The target is a toxin from Cyanophyceae, possibly just one domain of it: MAAQRELSPQAQEDLIEIWSYIAQFSEEAADRIIDTIYQKADLLAQSPYMGKERSELHPSLRSFVIEKYVLFYRPIEENGIEVVRVLHGARDIEQLL

The starting binder is a nanobody: QVQLQESGGGLVQPGGSLRLSCAASGSLFSEPLMGWYRQTPGNQRELVATITSSGITNYADSLKGRFTISRENAENTVYLQMNSLKPEDTAIYYCKYFYFPRTFKMVGYWGQGTQVTVSS

Here is the predicted structure of the unmutated complex.
Amino acid sequence: MAAQRELSPQAQEDLIEIWSYIAQFSEEAADRIIDTIYQKADLLAQSPYMGKERSELHPSLRSFVIEKYVLFYRPIEENGIEVVRVLHGARDIEQLL
Amino acid sequence: QVQLQESGGGLVQPGGSLRLSCAASGSLFSEPLMGWYRQTPGNQRELVATITSSGITNYADSLKGRFTISRENAENTVYLQMNSLKPEDTAIYYCKYFYFPRTFKMVGYWGQGTQVTVSS
């Protein structure tokens, strides 16, 4: 039984921006990072509490580092996660959440 | 199922200009990424430019300054304005339509391509 992994509308836009930014230099690298993000999100869906608790930012929010990016997510009821944002780790995360 | 129709290719002299068009139809996603690729004989397709539904553009680093991507959201159409064309821009230019599903991996659809030939 595969756990659900869903992207919020903002997370979908985050992935589009990440892909299109990297792809101007290397489409292969852009594909690789997007695939890695999906792969890690699927792992988190199977173990939703594995990521770092970030309740200081928002209730139920958790985070997980993927290379230079931080994936922000929350567990959802029936075993899974909703990815809330995927942000470059050098950005001011509090202003974007 | 997404279908893409490119147009606007042709033969031009070096230094000339062309404007390519790509119209998307079918079962469209609400916020797609669209873009242009090109392929020269014996090589893999390479990215030229992308544009988001909100108008954010990115260009292949080697091509900045001569090409401009734009879109007409009401008709799901993207354009590539190509100026100061050089013989090395000779290629088949392909439109691509991408989307990032909530639960699946990124998916892409290709057009049939339009030939651009830059020759004196």

Residues are numbered sequentially along each chain, not by an antibody scheme. All structures and outcomes here are computed predictions, not laboratory measurements.

The site is mostly helical. It includes the target's hydrophobic L15, I16, W19, I34 and I37, polar Q12, S20 and Q24, and acidic E13, E17 and E27, along with a strand from R5 to L7. The nanobody meets it with all three CDR loops and some framework. Each step makes substitutions in the baseline, the best binder so far.

## Step 1: Y59R

Should I expect Y59R to boost binding? No, expect little change. Tyrosine and arginine at this CDR2 position both only graze the target's Q24, so the side chain probably matters little. The binder's D61 loses its contacts with the target's Q24 and F25, at no evident net cost. The baseline stays.

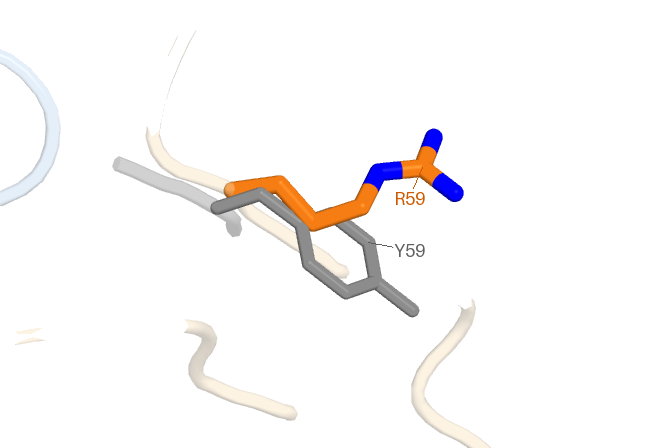
Y59R, with no target residue near enough to draw; close-ups show old side chains in gray, new ones in orange and target residues in blue. Only one of the repeated predictions is pictured each time, with dashes for its possible hydrogen bonds; the discussion ignores those that don't recur across predictions.

## Step 2: T50P and N58L

Would T50P with N58L hurt how this binder sticks? Yes, it is predicted to hurt badly, and no reliable pose emerges. In CDR2, T50 skims the target's W19 and S20, while N58 hydrogen-bonds to its S20 and Q24. Leucine's side chain cannot make those bonds, and proline may distort the binder's strand. Either could be responsible.

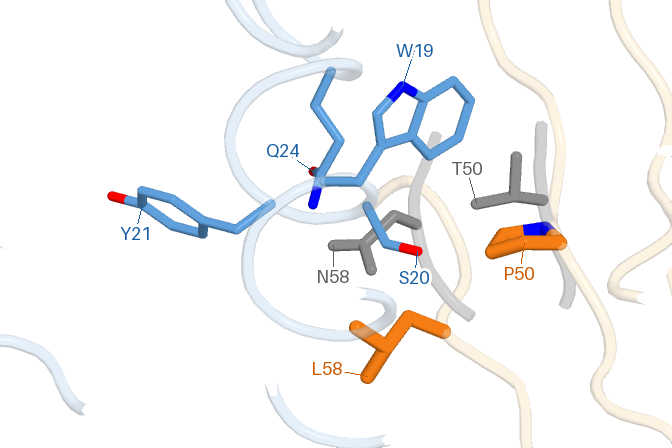
T50P and N58L near the target's W19, S20, Y21 and Q24.

## Step 3: L33Y

Gain, loss or no change from L33Y? A large predicted loss, with the binder's placement left uncertain. L33, in CDR1, nestles against the target's I16, W19 and S20. A bulky, hydroxyl-tipped ring probably does not fit the space that leucine fills.

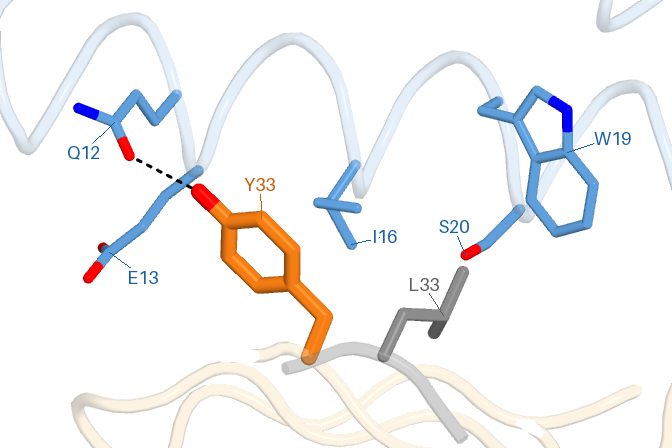
L33Y near the target's I16, W19 and S20.

## Step 4: F98E and R102P

Will the target be bound less tightly after F98E and R102P? Yes, far less in the prediction, which settles on no dependable pose. In CDR3, F98 rests on the target's W19, and R102 makes a salt bridge to its E6 and a backbone hydrogen bond with its L7. Glutamate brings charge to a hydrophobic contact, while proline lacks both the positive charge and the backbone NH. Their effects cannot be separated.

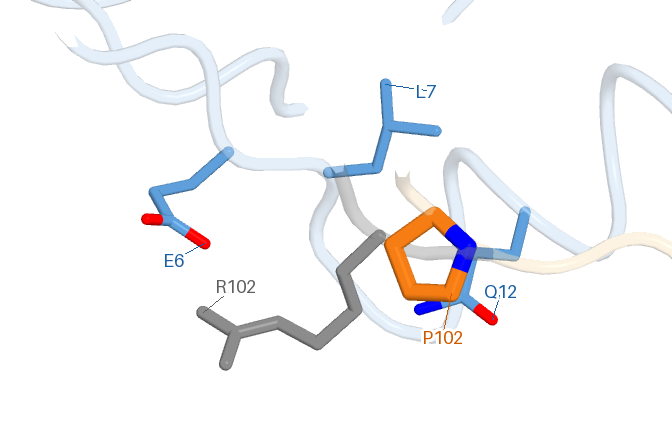
R102P near the target's E6, L7 and Q12.

## Step 5: M106L

Should I expect M106L to boost binding? No, expect about the same. Leucine lies against the target's W19 just as methionine does, suggesting that either hydrophobic side chain serves at this CDR3 position. The baseline keeps M106.

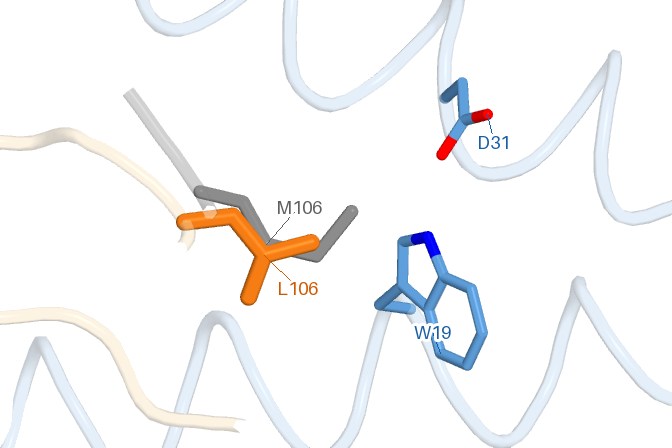
M106L near the target's W19 and D31.

## Step 6: L33F and F98I

Would L33F with F98I weaken the binder's hold? Yes, severely, according to the prediction. F33 reaches the target's I16 and W19 but not S20, and I98 still meets W19. The binder's Y37 and N58 lose hydrogen bonds to the target's E27 and Q24, respectively. A ring at 33 may push the binder out of place, echoing step 3, though I98 could contribute.

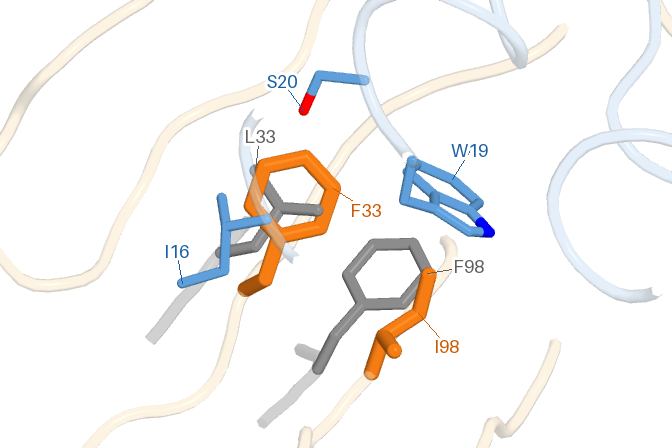
L33F and F98I near the target's I16, W19 and S20.

## Step 7: T50Y and Y59T

Gain, loss or no change from T50Y with Y59T? A steep predicted loss, without a trustworthy pose. T50 only brushes the target's W19 and S20, and Y59 its Q24. Light contact need not mean spare room, so tyrosine at 50 may crowd the helix, but this pair does not isolate the cause.

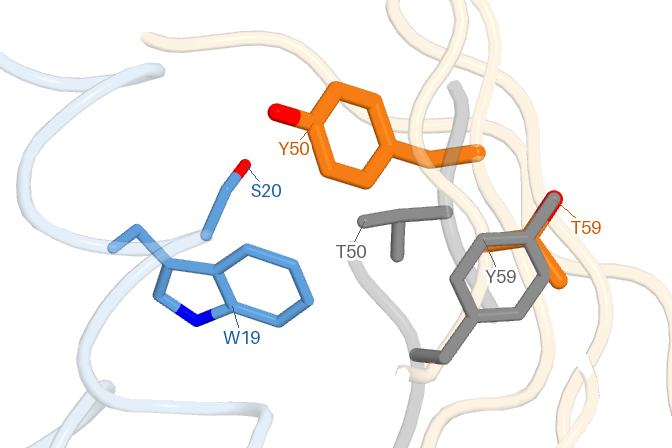
T50Y and Y59T, with the target's W19 and S20.

## Step 8: I56F

Will the target be bound less tightly after I56F? Yes, less tightly is the prediction. I56, in CDR2, grazes the target's E17, whereas phenylalanine finds no consistent partner. So small a lost contact hardly explains the decline. The starting design remains the baseline.

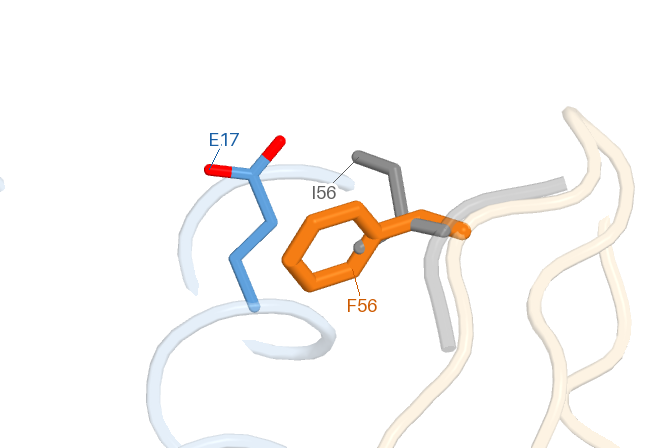
I56F near the target's E17.

## Step 9: N58Y

Should I expect N58Y to boost binding? Yes, a boost is predicted. Asparagine hydrogen-bonds to the target's S20 and Q24. Tyrosine gives up those bonds but lies across S20, Y21 and Q24, and the broader packing plausibly outweighs them in this design. N58Y enters the baseline.

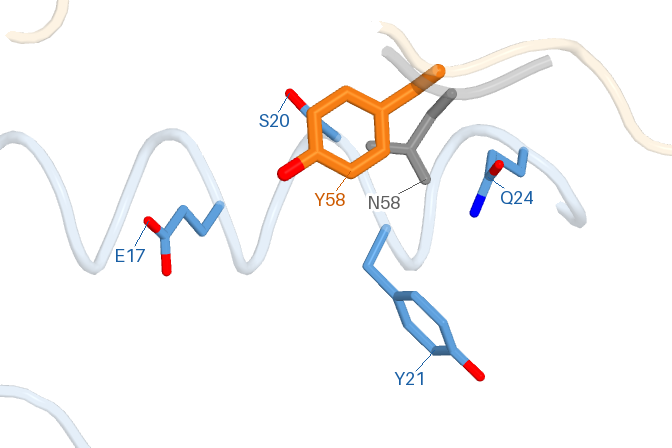
N58Y near the target's S20, Y21 and Q24.

## Step 10: F98M and P101T

Would F98M with P101T hurt binding? No, the pair is predicted to help. M98 keeps the contact with the target's W19. At 101, also in CDR3, a backbone hydrogen bond to the target's Y38 gives way to faint contact with its L7 and Q12. The binder's F104 gains packing on the target's L7 and L15, so the loop may settle better, though neither substitution can claim the credit alone. Both are carried forward.

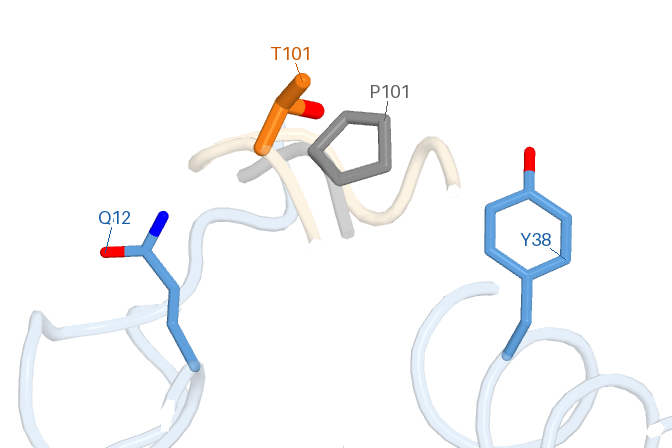
P101T near the target's Q12 and Y38.

## Step 11: E31D

Gain, loss or no change from E31D? No real change is predicted. Both acids at this CDR1 position sit against the target's E13, negative beside negative. Shortening the side chain leaves that likely repulsion in place, and the baseline keeps E31.

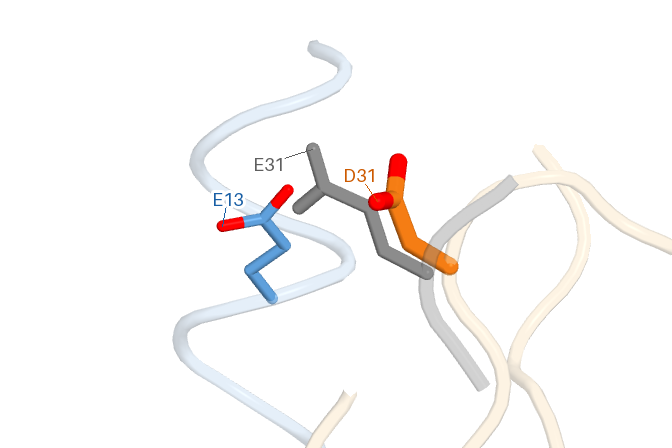
E31D near the target's E13.

## Step 12: Y58N

Will the target be bound less tightly after Y58N? No, about equally tightly in the model. Asparagine gives up the target's Y21 but regains a hydrogen bond to its Q24, and the binder's I56 now meets the target's E17. Tyrosine's advantage in step 9 may therefore depend on the surrounding design. Y58 stays.

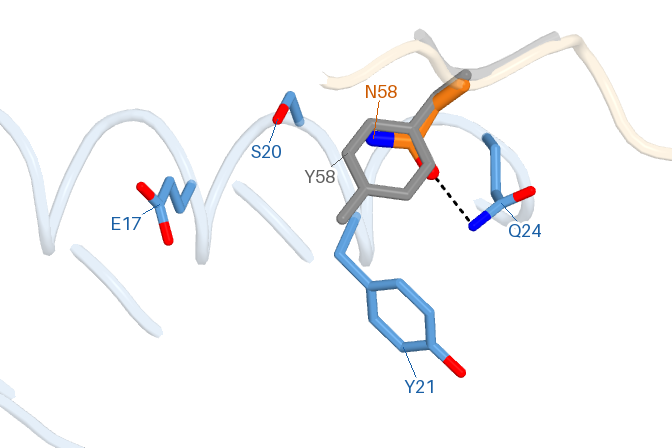
Y58N near the target's E17, S20, Y21 and Q24.

## Step 13: L33I and F100D

Should I expect L33I with F100D to boost binding? No, expect a sharp decline and no well-defined pose. F100, in CDR3, packs among the target's L15, I16 and I34, where a charged aspartate is probably costly to bury. Isoleucine's branching may also spoil the fit of position 33 against the target's I16, W19 and S20.

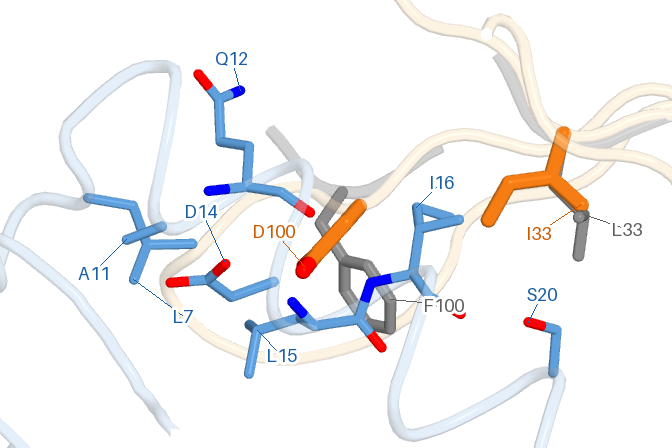
L33I and F100D laid onto the earlier design's pose, near the target's Q12, L15, I16 and S20.

## Step 14: F29P and P32N

Would F29P with P32N hurt how the binder sticks? No, predicted binding improves. These CDR1 residues contribute little directly: position 29 loses a glancing contact with the target's Q12, and 32 gains one with its I16. Elsewhere, the binder's T52 now packs against the target's I16, S54 hydrogen-bonds to E13, and I56 meets E17. The charge conflict between the binder's E31 and the target's E13 also disappears. A reshaped loop may explain this, and both substitutions join the baseline.

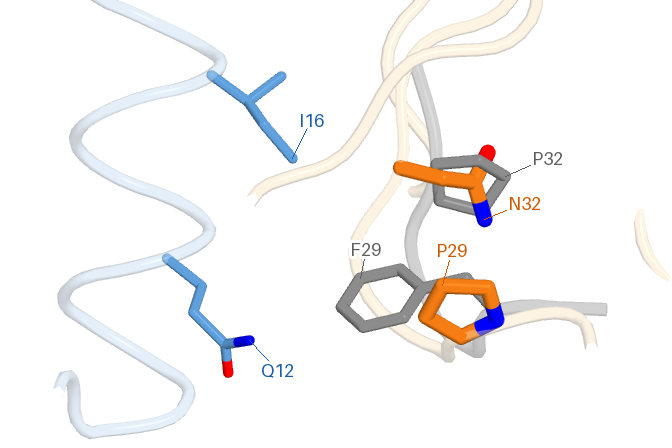
F29P and P32N near the target's Q12 and I16.

## Step 15: I56T and F100L

Gain, loss or no change from I56T with F100L? A predicted loss. T56 adds a hydrogen bond to the target's E17, but L100 keeps only the target's L15 and I16, losing I34 and the backbone hydrogen bond to Q12. Leucine may be too small for this patch, although it is not tested alone.

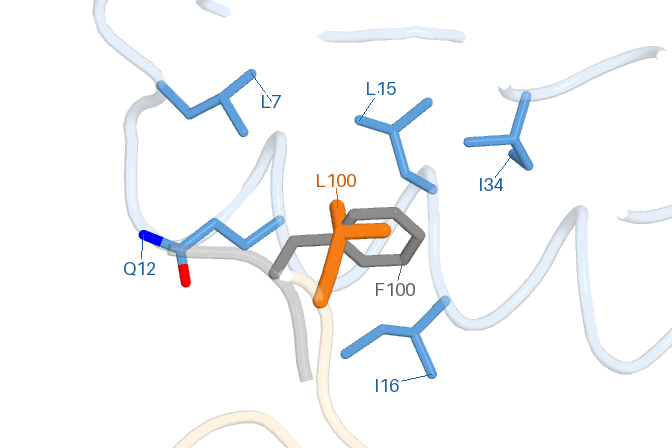
F100L near the target's Q12, L15, I16 and I34.

## Step 16: Y59M and T101I

Will the target be bound less tightly after Y59M and T101I? Yes, a weaker hold is predicted. Position 59 still just skims the target's Q24, and 101 brushes its L7 but no longer Q12. The cost may be indirect: the binder's F100 loses its backbone bond to the target's Q12, and D61 loses Q24 and F25, although D61 does so without evident penalty in step 1.

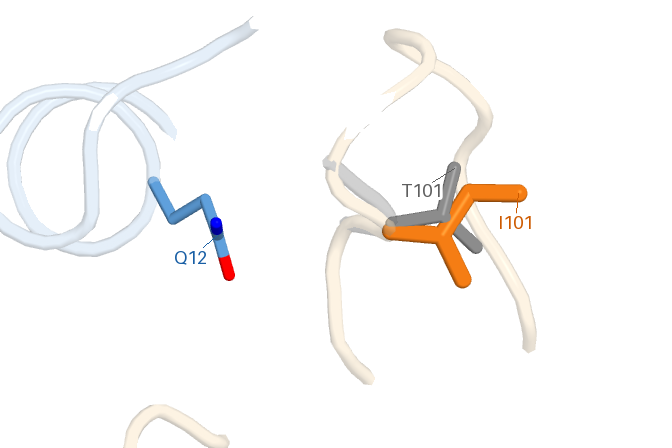
T101I near the target's Q12.

## Step 17: Y58Q and F100M

Should I expect Y58Q with F100M to boost binding? No, expect a decline. Q58 keeps tyrosine's partners and adds a hydrogen bond to the target's Q24, while M100 keeps all of phenylalanine's. These contacts do not explain the result. Flexible chains may fit less snugly than rings, and the binder's T52 and D61 do lose their contacts.

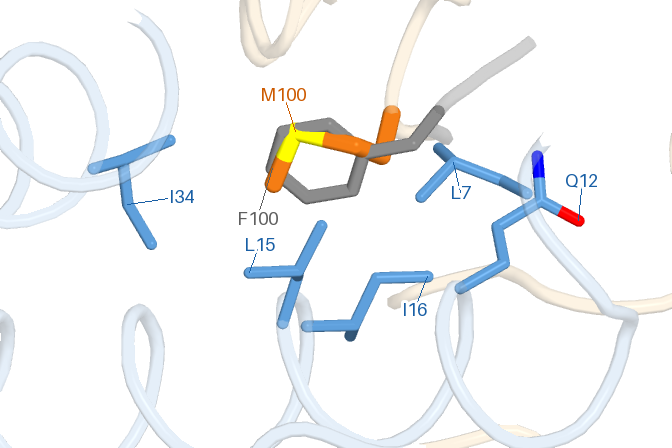
F100M near the target's Q12, L15, I16 and I34.

## Step 18: Y58T and T101P

Would Y58T with T101P hurt binding? Yes, it is predicted to. The short T58 reaches the target's Q24 but neither S20 nor Y21. P101 touches the target's L7 and Q12 as lightly as threonine does. Lost coverage of the helix is a plausible cause, as is a stiffer CDR3.

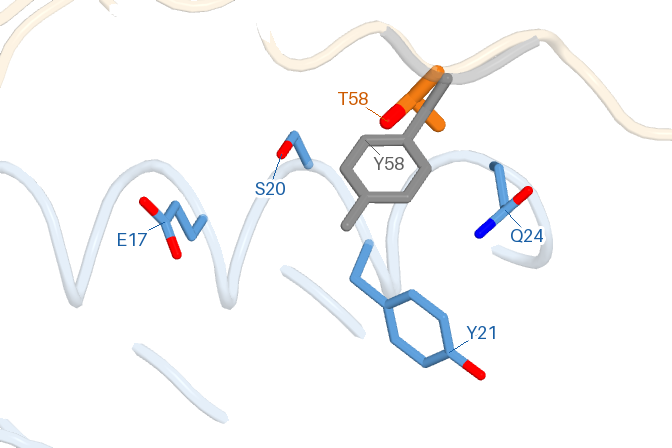
Y58T near the target's S20, Y21 and Q24.

## Step 19: E31Q and F104Y

Gain, loss or no change from E31Q with F104Y? A loss, by prediction. Q31 keeps the target's E13 but loses its P9. In CDR3, Y104 retains the target's L7, Y38 and A41, trading L15 and I37 for V83, and the binder's F100 loses its backbone bond to the target's Q12. The added hydroxyl may suit this hydrophobic patch poorly, though Q31 could share the blame.

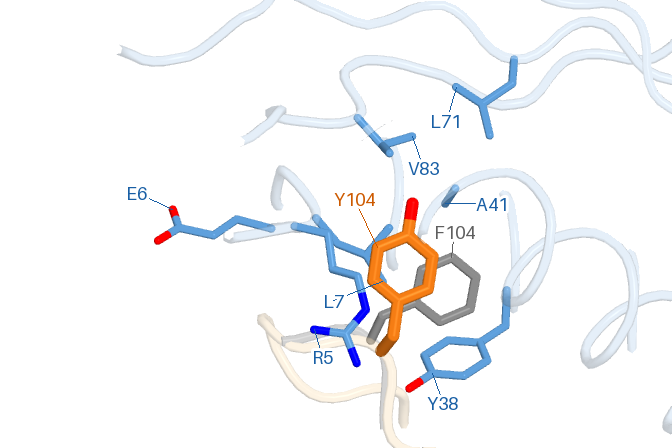
F104Y near the target's L7, Y38, A41 and V83.

## What this target wants

The best design overall comes from step 14 and carries F29P, P32N, N58Y, F98M and P101T. It is predicted to bind far better than the start, with a confidently modelled interface.

Its sequence is: QVQLQESGGGLVQPGGSLRLSCAASGSLPSENLMGWYRQTPGNQRELVATITSSGITYYADSLKGRFTISRENAENTVYLQMNSLKPEDTAIYYCKYMYFTRTFKMVGYWGQGTQVTVSS

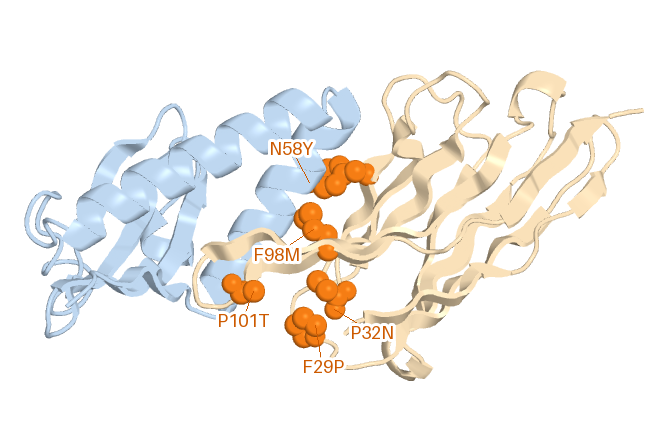
The whole final complex, with the target in pale blue, the binder in pale orange and side chains that differ from the start as orange spheres.

The predictions favor a hydrophobic center: binder L33 against the target's I16, W19 and S20, and an uncharged, hydrophobic residue such as M98 against W19. They favor phenylalanine at 100, for the target's L15, I16 and I34, and at 104, for its L7, L15, I37, Y38 and A41, though replacements at both appear only in pairs. At 58, tyrosine covers the target's S20, Y21 and Q24, with asparagine comparable in one later design.

Polar contacts surround this center. The binder's S54 bonds to the target's E13, Y37 and K96 engage E27, and the backbones of F100, R102 and T103 bond to Q12, L7 and R5, respectively. The CDR1 pair P29 and N32 is favored, perhaps for the loop shape it allows.

The predictions argue against a ring at 33 or phenylalanine at 56. From paired substitutions, they also caution against acids at 98 or 100, proline or tyrosine at 50, and proline at 102. An extra hydrogen bond does not by itself signal better predicted binding.